# Single edits to a nanobody modelled against XisI

The starting design is a 118-residue nanobody (VHH) that sits against XisI, a protein from Cyanophyceae, mainly through CDR3, with help from CDR1, CDR2 and the framework. All structures and binding outcomes here are estimates from structure prediction, not measurements. Numbering is sequential along each chain shown, rather than by an antibody scheme.

Target sequence: MAQLEKYRNSIKKVLTEYHKWVSGSANLDQESCLVFDEIHDQYFWLFMGWEGKKKIRNIQVHIRIKNDKIYIEEDWTEEGIANELLTEGVPKEDIVLAFHDPESRKFTEFAVV

Starting nanobody: QVQLQESGGGLVQPGGSLRLSCAASGSTSGIYVMGWYRQVPGKERELVATITTEGRTTFADSARGRFTISRGNAKNTVYLQMNNLKPEDTAVYYCWSLGLTRDTAETWGQGTQVTVSS

Predicted complex (target, then binder):
């Protein structure tokens, strides 16, 4: 559907802007990474690298498309990926705050499922 | 993490009023909705009222018309004004919040007792 392609583009745009923002900063121990699987609609923004002797792979954001809706599975941003998607024109009813249990979601006006 | 602190509970006669306050602290920038639940011993917590950052409110049928909810934007504070209180409003009232990020996970206060006695 043309709508799903708009959602894919919105997700990629939002995550790419976060990636560009942090890539302008000097951080020799960690690297910002984007992983976009548009075939299975899985979208990740993560940091990889080292904290001292500990190897890290810290997912900052995980988004997927399921049943024609955008599921935010992980979100460690300060402002919220949902807010960025609303700015891109994605309606609340097509966004699931999937890091919350389903019972809690019904109070947010975002989609439950 | 978010922490919630309630105040304003107490003992009141039927027909009286109380104002409950809840202040959020910690990682509050992602909070989207705040509100109040209540619990009578032996029963499940039930919704009383909620308010979103845009000011949209929701009320349980038992509260509609008698209670109002508002928020102080600068302080991440929510208020529940309870008027015309009845004995069946007796309960522990819990502040509740939910947000848009992992740092603003569902959070509950410790609760404040409201007792309406004839």
């Amino acid at each position: 559907m043309a709508q799903l392609e708009k959602y894919r583009n919105s997700i990629k745009k939002v995550l790419t802007e976060y990636h560009k923002w942090v890539s302008g900063s000097a951080n020799l121990d960690q690297e910002s990474c984007l992983v976009f699987d548009e075939i299975h609609d899985q979208y990740f923004w993560l940091f990889m690298g080292w904290e001292g002797k500990k190897k890290i792979r810290n997912i900052q954001v995980h988004i997927r498309i399921k049943n024609d809706k955008i599921y935010i599975e992980e979100d460690w941003t300060e402002e919220g990926i949902a807010n960025e998607l609303l700015t891109e024109g994605v309606p609340k009813e097509d966004i699931v705050l999937a890091f919350h249990d389903p019972e809690s979601r019904k109070f947010t006006e975002f989609a439950v499922v | 993490q978010v922490q919630l602190q309630e105040s304003g509970g107490g003992l009141v006669q039927p027909g009286g009023s109380l104002r409950l306050s809840c202040a959020a602290s910690g990682s509050t920038s992602g909070i989207y909705v705040m509100g109040w639940y209540r619990q009578v011993p032996g029963k499940e917590r039930e919704l009383v009222a909620t308010i979103t950052t845009e000011g949209r409110t929701t009320f349980a049928d038992s509260a509609r018309g008698r209670f109002t909810i508002s928020r102080g934007n600068a302080k991440n504070t929510v208020y529940l004004q309870m008027n015309n209180l009845k004995p069946e409003d007796t309960a522990v009232y819990y502040c509740w919040s939910l947000g848009l990020t992992r740092d603003t996970a569902e959070t509950w206060g410790q609760g404040t007792q409201v007792t309406v006695s004839s």

The binder's CDR3 runs along the target's Glu74, Asp75, Trp76, Phe99, His100 and Ser104. Binder residues Tyr37, Leu47 and Trp96 gather around the target's Phe107, while Tyr32 and Leu100 meet its Phe110. In CDR2, Glu54 and Arg56 form salt bridges with the target's Lys92 and Glu109, respectively.

## Round 1: V33N

V33N replaces a CDR1 valine that only grazes the target's Phe107. The variant is predicted to be a worse binder than the starting design. It has no reliable pose, so its contacts cannot be read. A polar amide may be a poor substitute for a small hydrophobic group beside an aromatic ring.

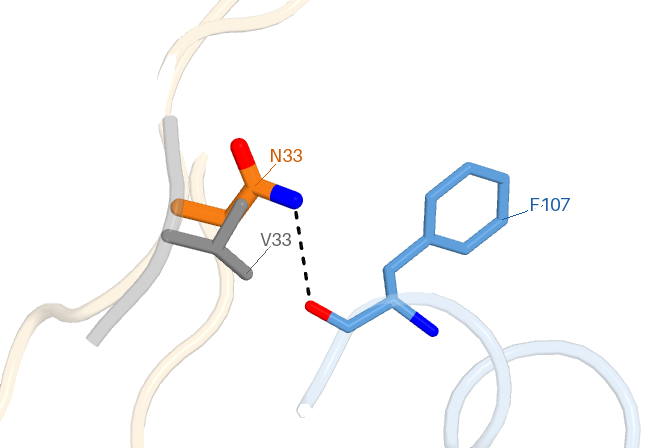
V33N is shown near the target's Phe107, with the old side chain in gray, the new one in orange and target residues in blue. Throughout, dashed lines are the polar contacts of just the one model drawn; the description keeps to bonds found in a majority of the models.

## Round 2: G99R

The binder's Gly99, in CDR3, hydrogen-bonds through its backbone to the target's His100. Introduced into the starting design, G99R produces a predicted loss in binding. The complex cannot be placed with confidence. The loop may need glycine's small size or backbone freedom here.

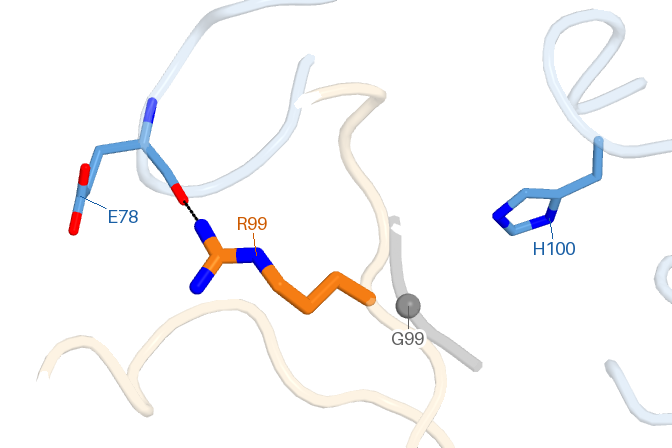
G99R is shown with the target's Glu78 and His100.

## Round 3: T101Y

T101Y changes a CDR3 threonine that rests against the target's Asp75. Under this edit, predicted affinity goes down. No dependable binding arrangement emerges, possibly because an aromatic ring fits poorly where a compact, branched side chain sat.

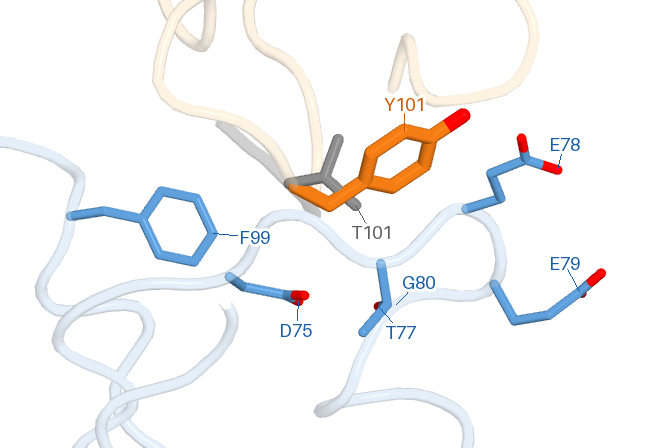
T101Y is shown with the target's Asp75, Thr77 to Gly80, and Phe99.

## Round 4: L98N

Leu98, also in the binder's CDR3, packs against the target's His100 and Ser104. Compared with the starting design, the L98N variant ranks lower for predicted binding. Its pose is uncertain. Asparagine is shorter and more polar, so it probably cannot supply leucine's nonpolar packing.

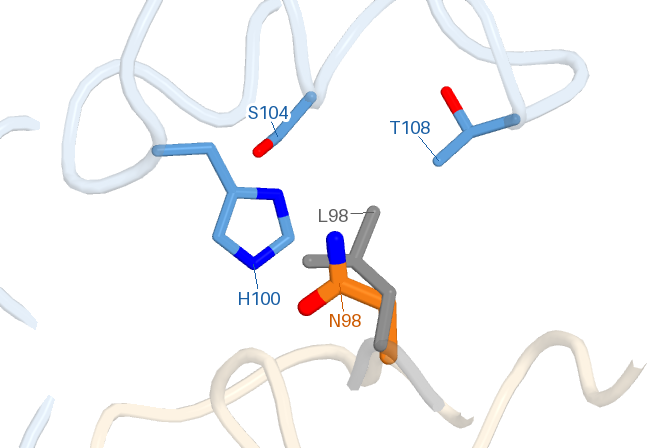
L98N is shown with the target's His100, Ser104 and Thr108.

## Round 5: Y32H

Tyr32 in CDR1 hydrogen-bonds to the target's Lys92 and lies against its Thr108 and Phe110. Built into the starting design, Y32H is predicted to preserve binding. The histidine loses Lys92 and Phe110 but still packs on Thr108 and adds a hydrogen bond to its backbone. Tyrosine's particular contacts appear dispensable, and the edit is not kept.

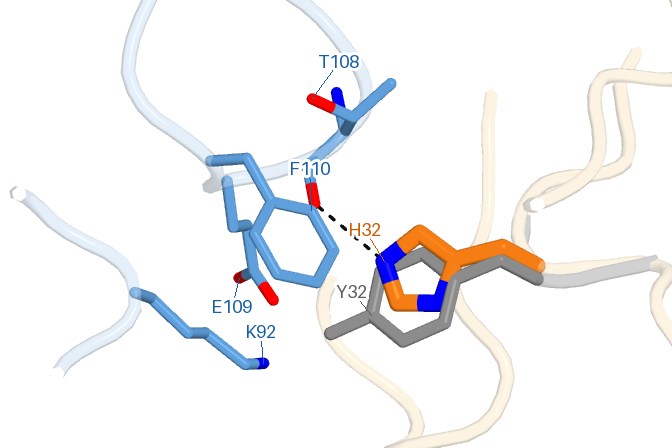
Y32H is shown with the target's Lys92, Thr108, Glu109 and Phe110.

## Round 6: L98Q

L98Q returns to the binder leucine that lies against the target's His100 and Ser104. The prediction is a worse binder, again without a trustworthy pose. Glutamine reaches farther than asparagine yet also falls short, which suggests that polarity is the shared problem.

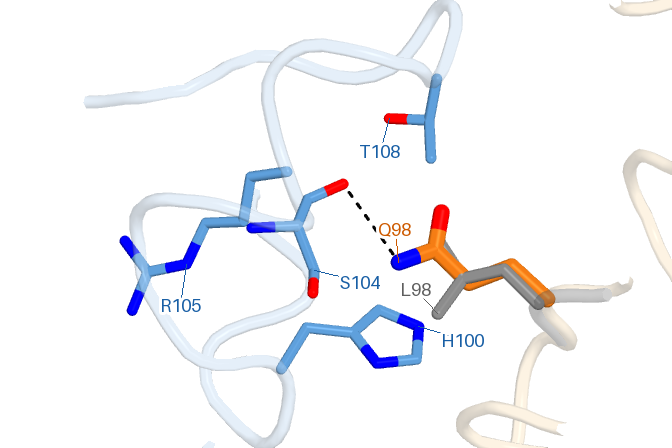
L98Q is shown with the target's His100, Ser104, Arg105 and Thr108.

## Round 7: T101H

T101H puts histidine in place of the binder threonine beside the target's Asp75. The edit produces a loss in computed binding, and the pose is left unresolved. Both histidine and tyrosine fare poorly, consistent with a site that does not suit flat rings.

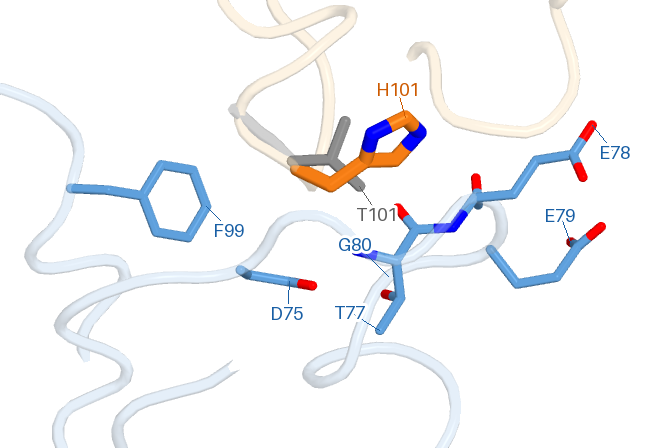
T101H is shown with the target's Asp75, Thr77 to Gly80, and Phe99.

## Round 8: E106Q

Glu106 in CDR3 hydrogen-bonds to the target's Ser104 and sits near the like charge of its Asp101. Under E106Q, predicted affinity holds steady. Glutamine keeps the hydrogen bond and removes the charge, so the repulsion presumably costs little. The starting design remains the best design so far.

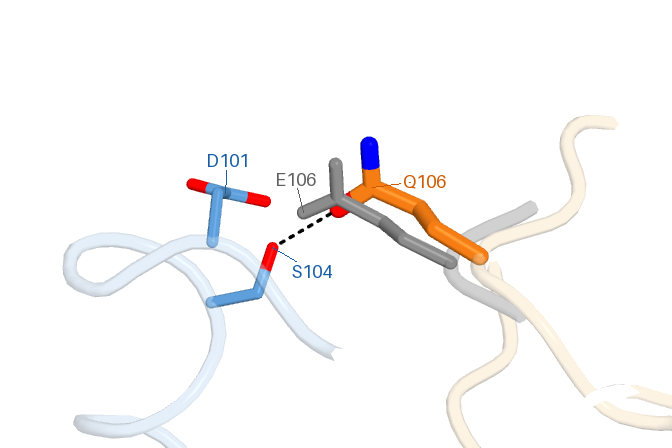
E106Q is shown with the target's Asp101 and Ser104.

## Round 9: R102N

Arg102 in CDR3 packs against the target's Glu74, Asp75, Trp76 and Phe99. It forms a salt bridge with Glu74 and a backbone-to-backbone hydrogen bond with Asp75. Benchmarked against the starting design, R102N ranks higher for predicted binding and becomes the best design so far.

Asparagine gives up the salt bridge, retains the packing and backbone pairing, and adds a hydrogen bond to the backbone of Asp75. A short amide anchored to the target's strand may be worth more than a long, flexible side chain with a complementary charge.

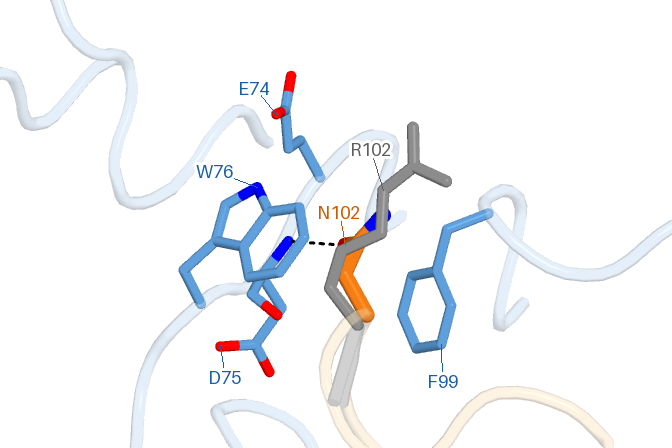
R102N is shown with the target's Glu74, Asp75, Trp76 and Phe99.

## Round 10: N102V

N102V replaces the new binder asparagine, which packs into that same site and bonds to the backbone of the target's Asp75. The edit is predicted to loosen binding greatly, so Asn102 stays. No credible pose is found. Unlike arginine and asparagine, valine has no side-chain hydrogen-bonding group, and its branching near the backbone may also disturb the pairing with Asp75.

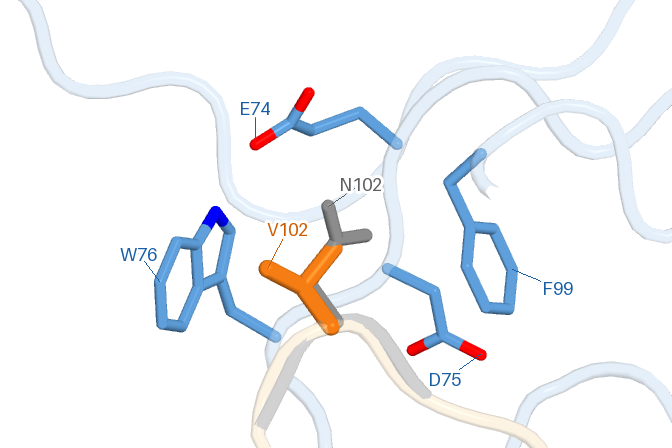
N102V is shown with the target's Glu74, Asp75, Trp76 and Phe99.

## Round 11: G99S

G99S adds a small side chain to the binder glycine whose backbone bonds to the target's His100. The variant is expected to bind less well than the best design so far.

The backbone bond survives, but contacts shift elsewhere. The binder's Tyr32, Val33 and Thr50 gain packing on the target's Glu109, Thr108 and Phe107, respectively. Binder Ser29 stops packing on target Glu78, and binder Glu106 moves away from target Asp101. These shifts do not explain the loss, although the results for serine and arginine together suggest that the loop prefers glycine.

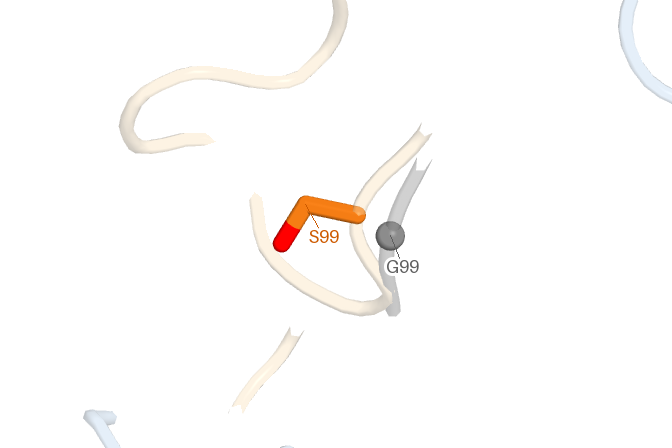
G99S is shown with no target residue close enough to be drawn.

## Round 12: D103S

Asp103 in CDR3 leans on the target's Trp76. Introduced into the best design so far, D103S produces no net change in predicted binding and is not kept. Serine also packs on Trp76, suggesting that this contact needs no charge. Elsewhere, the binder's Ser29 trades packing on the target's Glu78 for a hydrogen bond to its backbone.

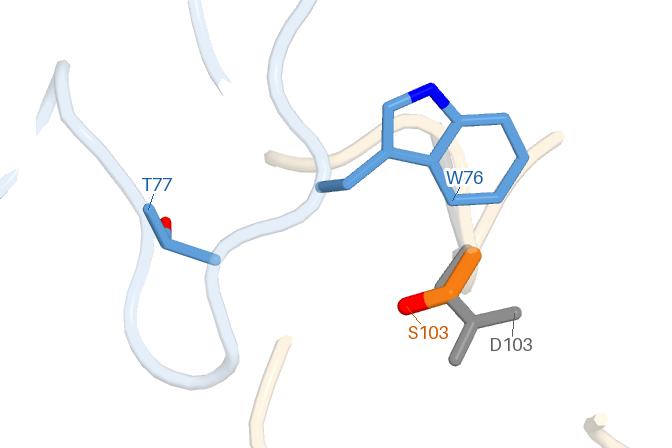
D103S is shown with the target's Trp76 and Thr77.

## Round 13: S29H

Ser29 in CDR1 packs against and hydrogen-bonds to the target's Glu78. Under S29H, computed affinity is about the same, and serine stays. Histidine makes the same kinds of contact with the neighbouring Glu79, apparently an even exchange along this acidic target loop.

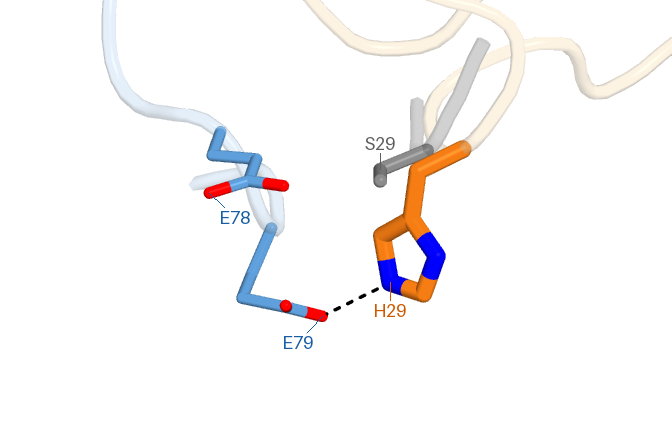
S29H is shown with the target's Glu78 and Glu79.

## Round 14: G30N

Gly30 in CDR1 makes only glancing contact with the target's Glu78 and Glu79. Against the best design so far, G30N ranks higher for predicted binding and is carried forward with R102N.

Asparagine hydrogen-bonds to the backbone of the target's Glu78 and to its Asn83. The binder's Val33 gains packing on target Thr108, while its Ser29 stops packing on Glu78 and its Tyr32 loses a hydrogen bond to target Glu109. The gain plausibly comes from an amide reaching polar partners that glycine cannot.

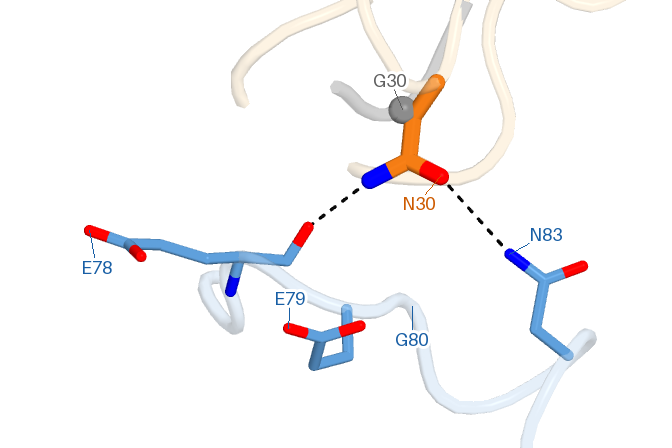
G30N is shown with the target's Glu78, Glu79, Gly80 and Asn83.

## Round 15: Y32D

The binder's Tyr32 still bonds to the target's Lys92 and packs on its Thr108 and Phe110. Engineered into the best design so far, Y32D is predicted to tighten binding greatly, and it joins G30N and R102N.

Aspartate keeps only the Phe110 contact, while Thr52 and Glu54 in CDR2 gain packing on the target's Glu109. Removing the ring, which histidine did not do, may let CDR2 settle closer. The target's Lys92 could favor a negative charge nearby, but the aspartate forms no salt bridge with it. The contacts do not fully explain so large a gain.

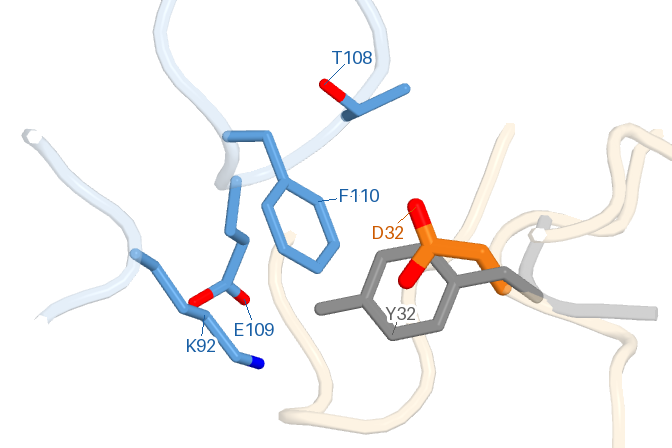
Y32D is shown with the target's Lys92, Thr108, Glu109 and Phe110.

## Round 16: E106T

E106T shortens a CDR3 glutamate that now only brushes the target's Ser104. The change is predicted to be neutral and is not kept. Threonine makes no consistent target contact. As with glutamine, the result suggests that this position contributes little.

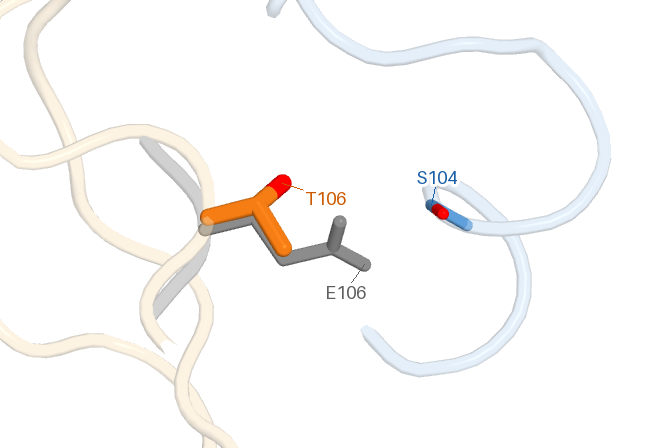
E106T is shown with the target's Ser104.

## Round 17: T101I

T101I replaces the binder threonine that packs on the target's Asp75. It produces no net change in modelled binding, so threonine stays. Isoleucine keeps that contact. Elsewhere, binder Arg56 gains a hydrogen bond to the backbone of target Lys106, and binder Asp32 loses its packing on target Phe110. Isoleucine shares threonine's branching, unlike tyrosine and histidine, so shape probably matters more than the hydroxyl.

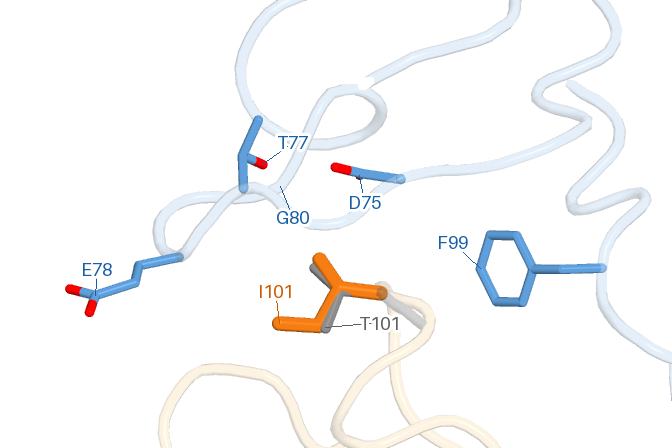
T101I is shown with the target's Asp75, Thr77, Glu78, Gly80 and Phe99.

## Round 18: E54Q

Glu54 in CDR2 forms a salt bridge with the target's Lys92 but also packs against its like-charged Glu109. Under E54Q, predicted affinity holds steady, and the edit is not kept. Glutamine retains the packing and loses both the attraction and the repulsion, which may roughly cancel.

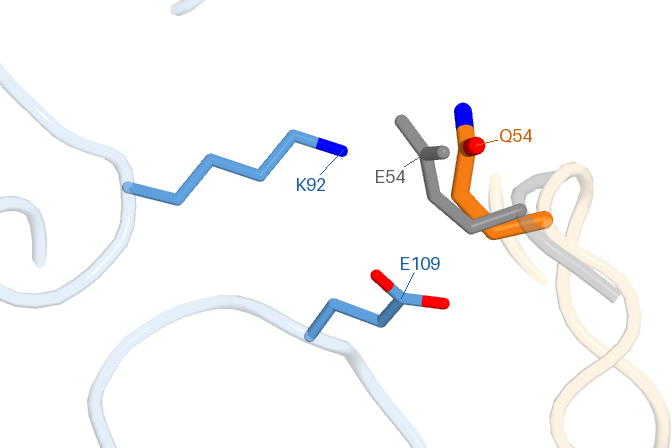
E54Q is shown with the target's Lys92 and Glu109.

## The final design

The best design overall is G30N/Y32D/R102N. It is predicted to bind far better than the start, with a confidently modelled interface.

Final nanobody: QVQLQESGGGLVQPGGSLRLSCAASGSTSNIDVMGWYRQVPGKERELVATITTEGRTTFADSARGRFTISRGNAKNTVYLQMNNLKPEDTAVYYCWSLGLTNDTAETWGQGTQVTVSS

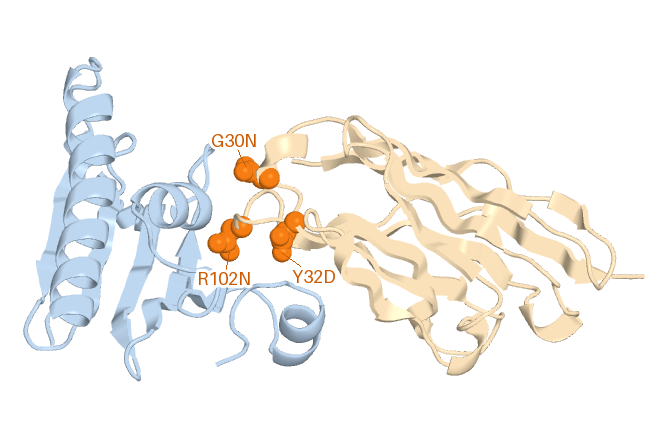
The whole final complex is shown with the target in pale blue, the binder in pale orange and the side chains that differ from the start as orange spheres.

## What the predictions favor against XisI

The predictions favor a CDR3 core with hydrophobic Leu98 against the target's His100 and Ser104, glycine at 99, threonine or isoleucine at 101, and Asn102 bonded to the backbone of the target's Asp75. In CDR1, they favor Asn30 facing the target's Glu78 and small, acidic Asp32 beside its Phe110. The target's Phe107 is covered by the binder's Val33, Leu47, Thr50, Thr58 and Trp96, and its Phe110 also meets binder Leu100. Of these supporting residues, only Val33 was varied.

The edits predicted to weaken binding are polar amides at binder positions 33 and 98, serine or arginine at 99, aromatic rings at 101 and, most severely, valine at 102. Positions 29, 54, 103 and 106 tolerate the replacements tried. Although this face of XisI is rich in acidic residues, the predictions suggest that close fit and short hydrogen bonds to its backbone count for more than matching its charges.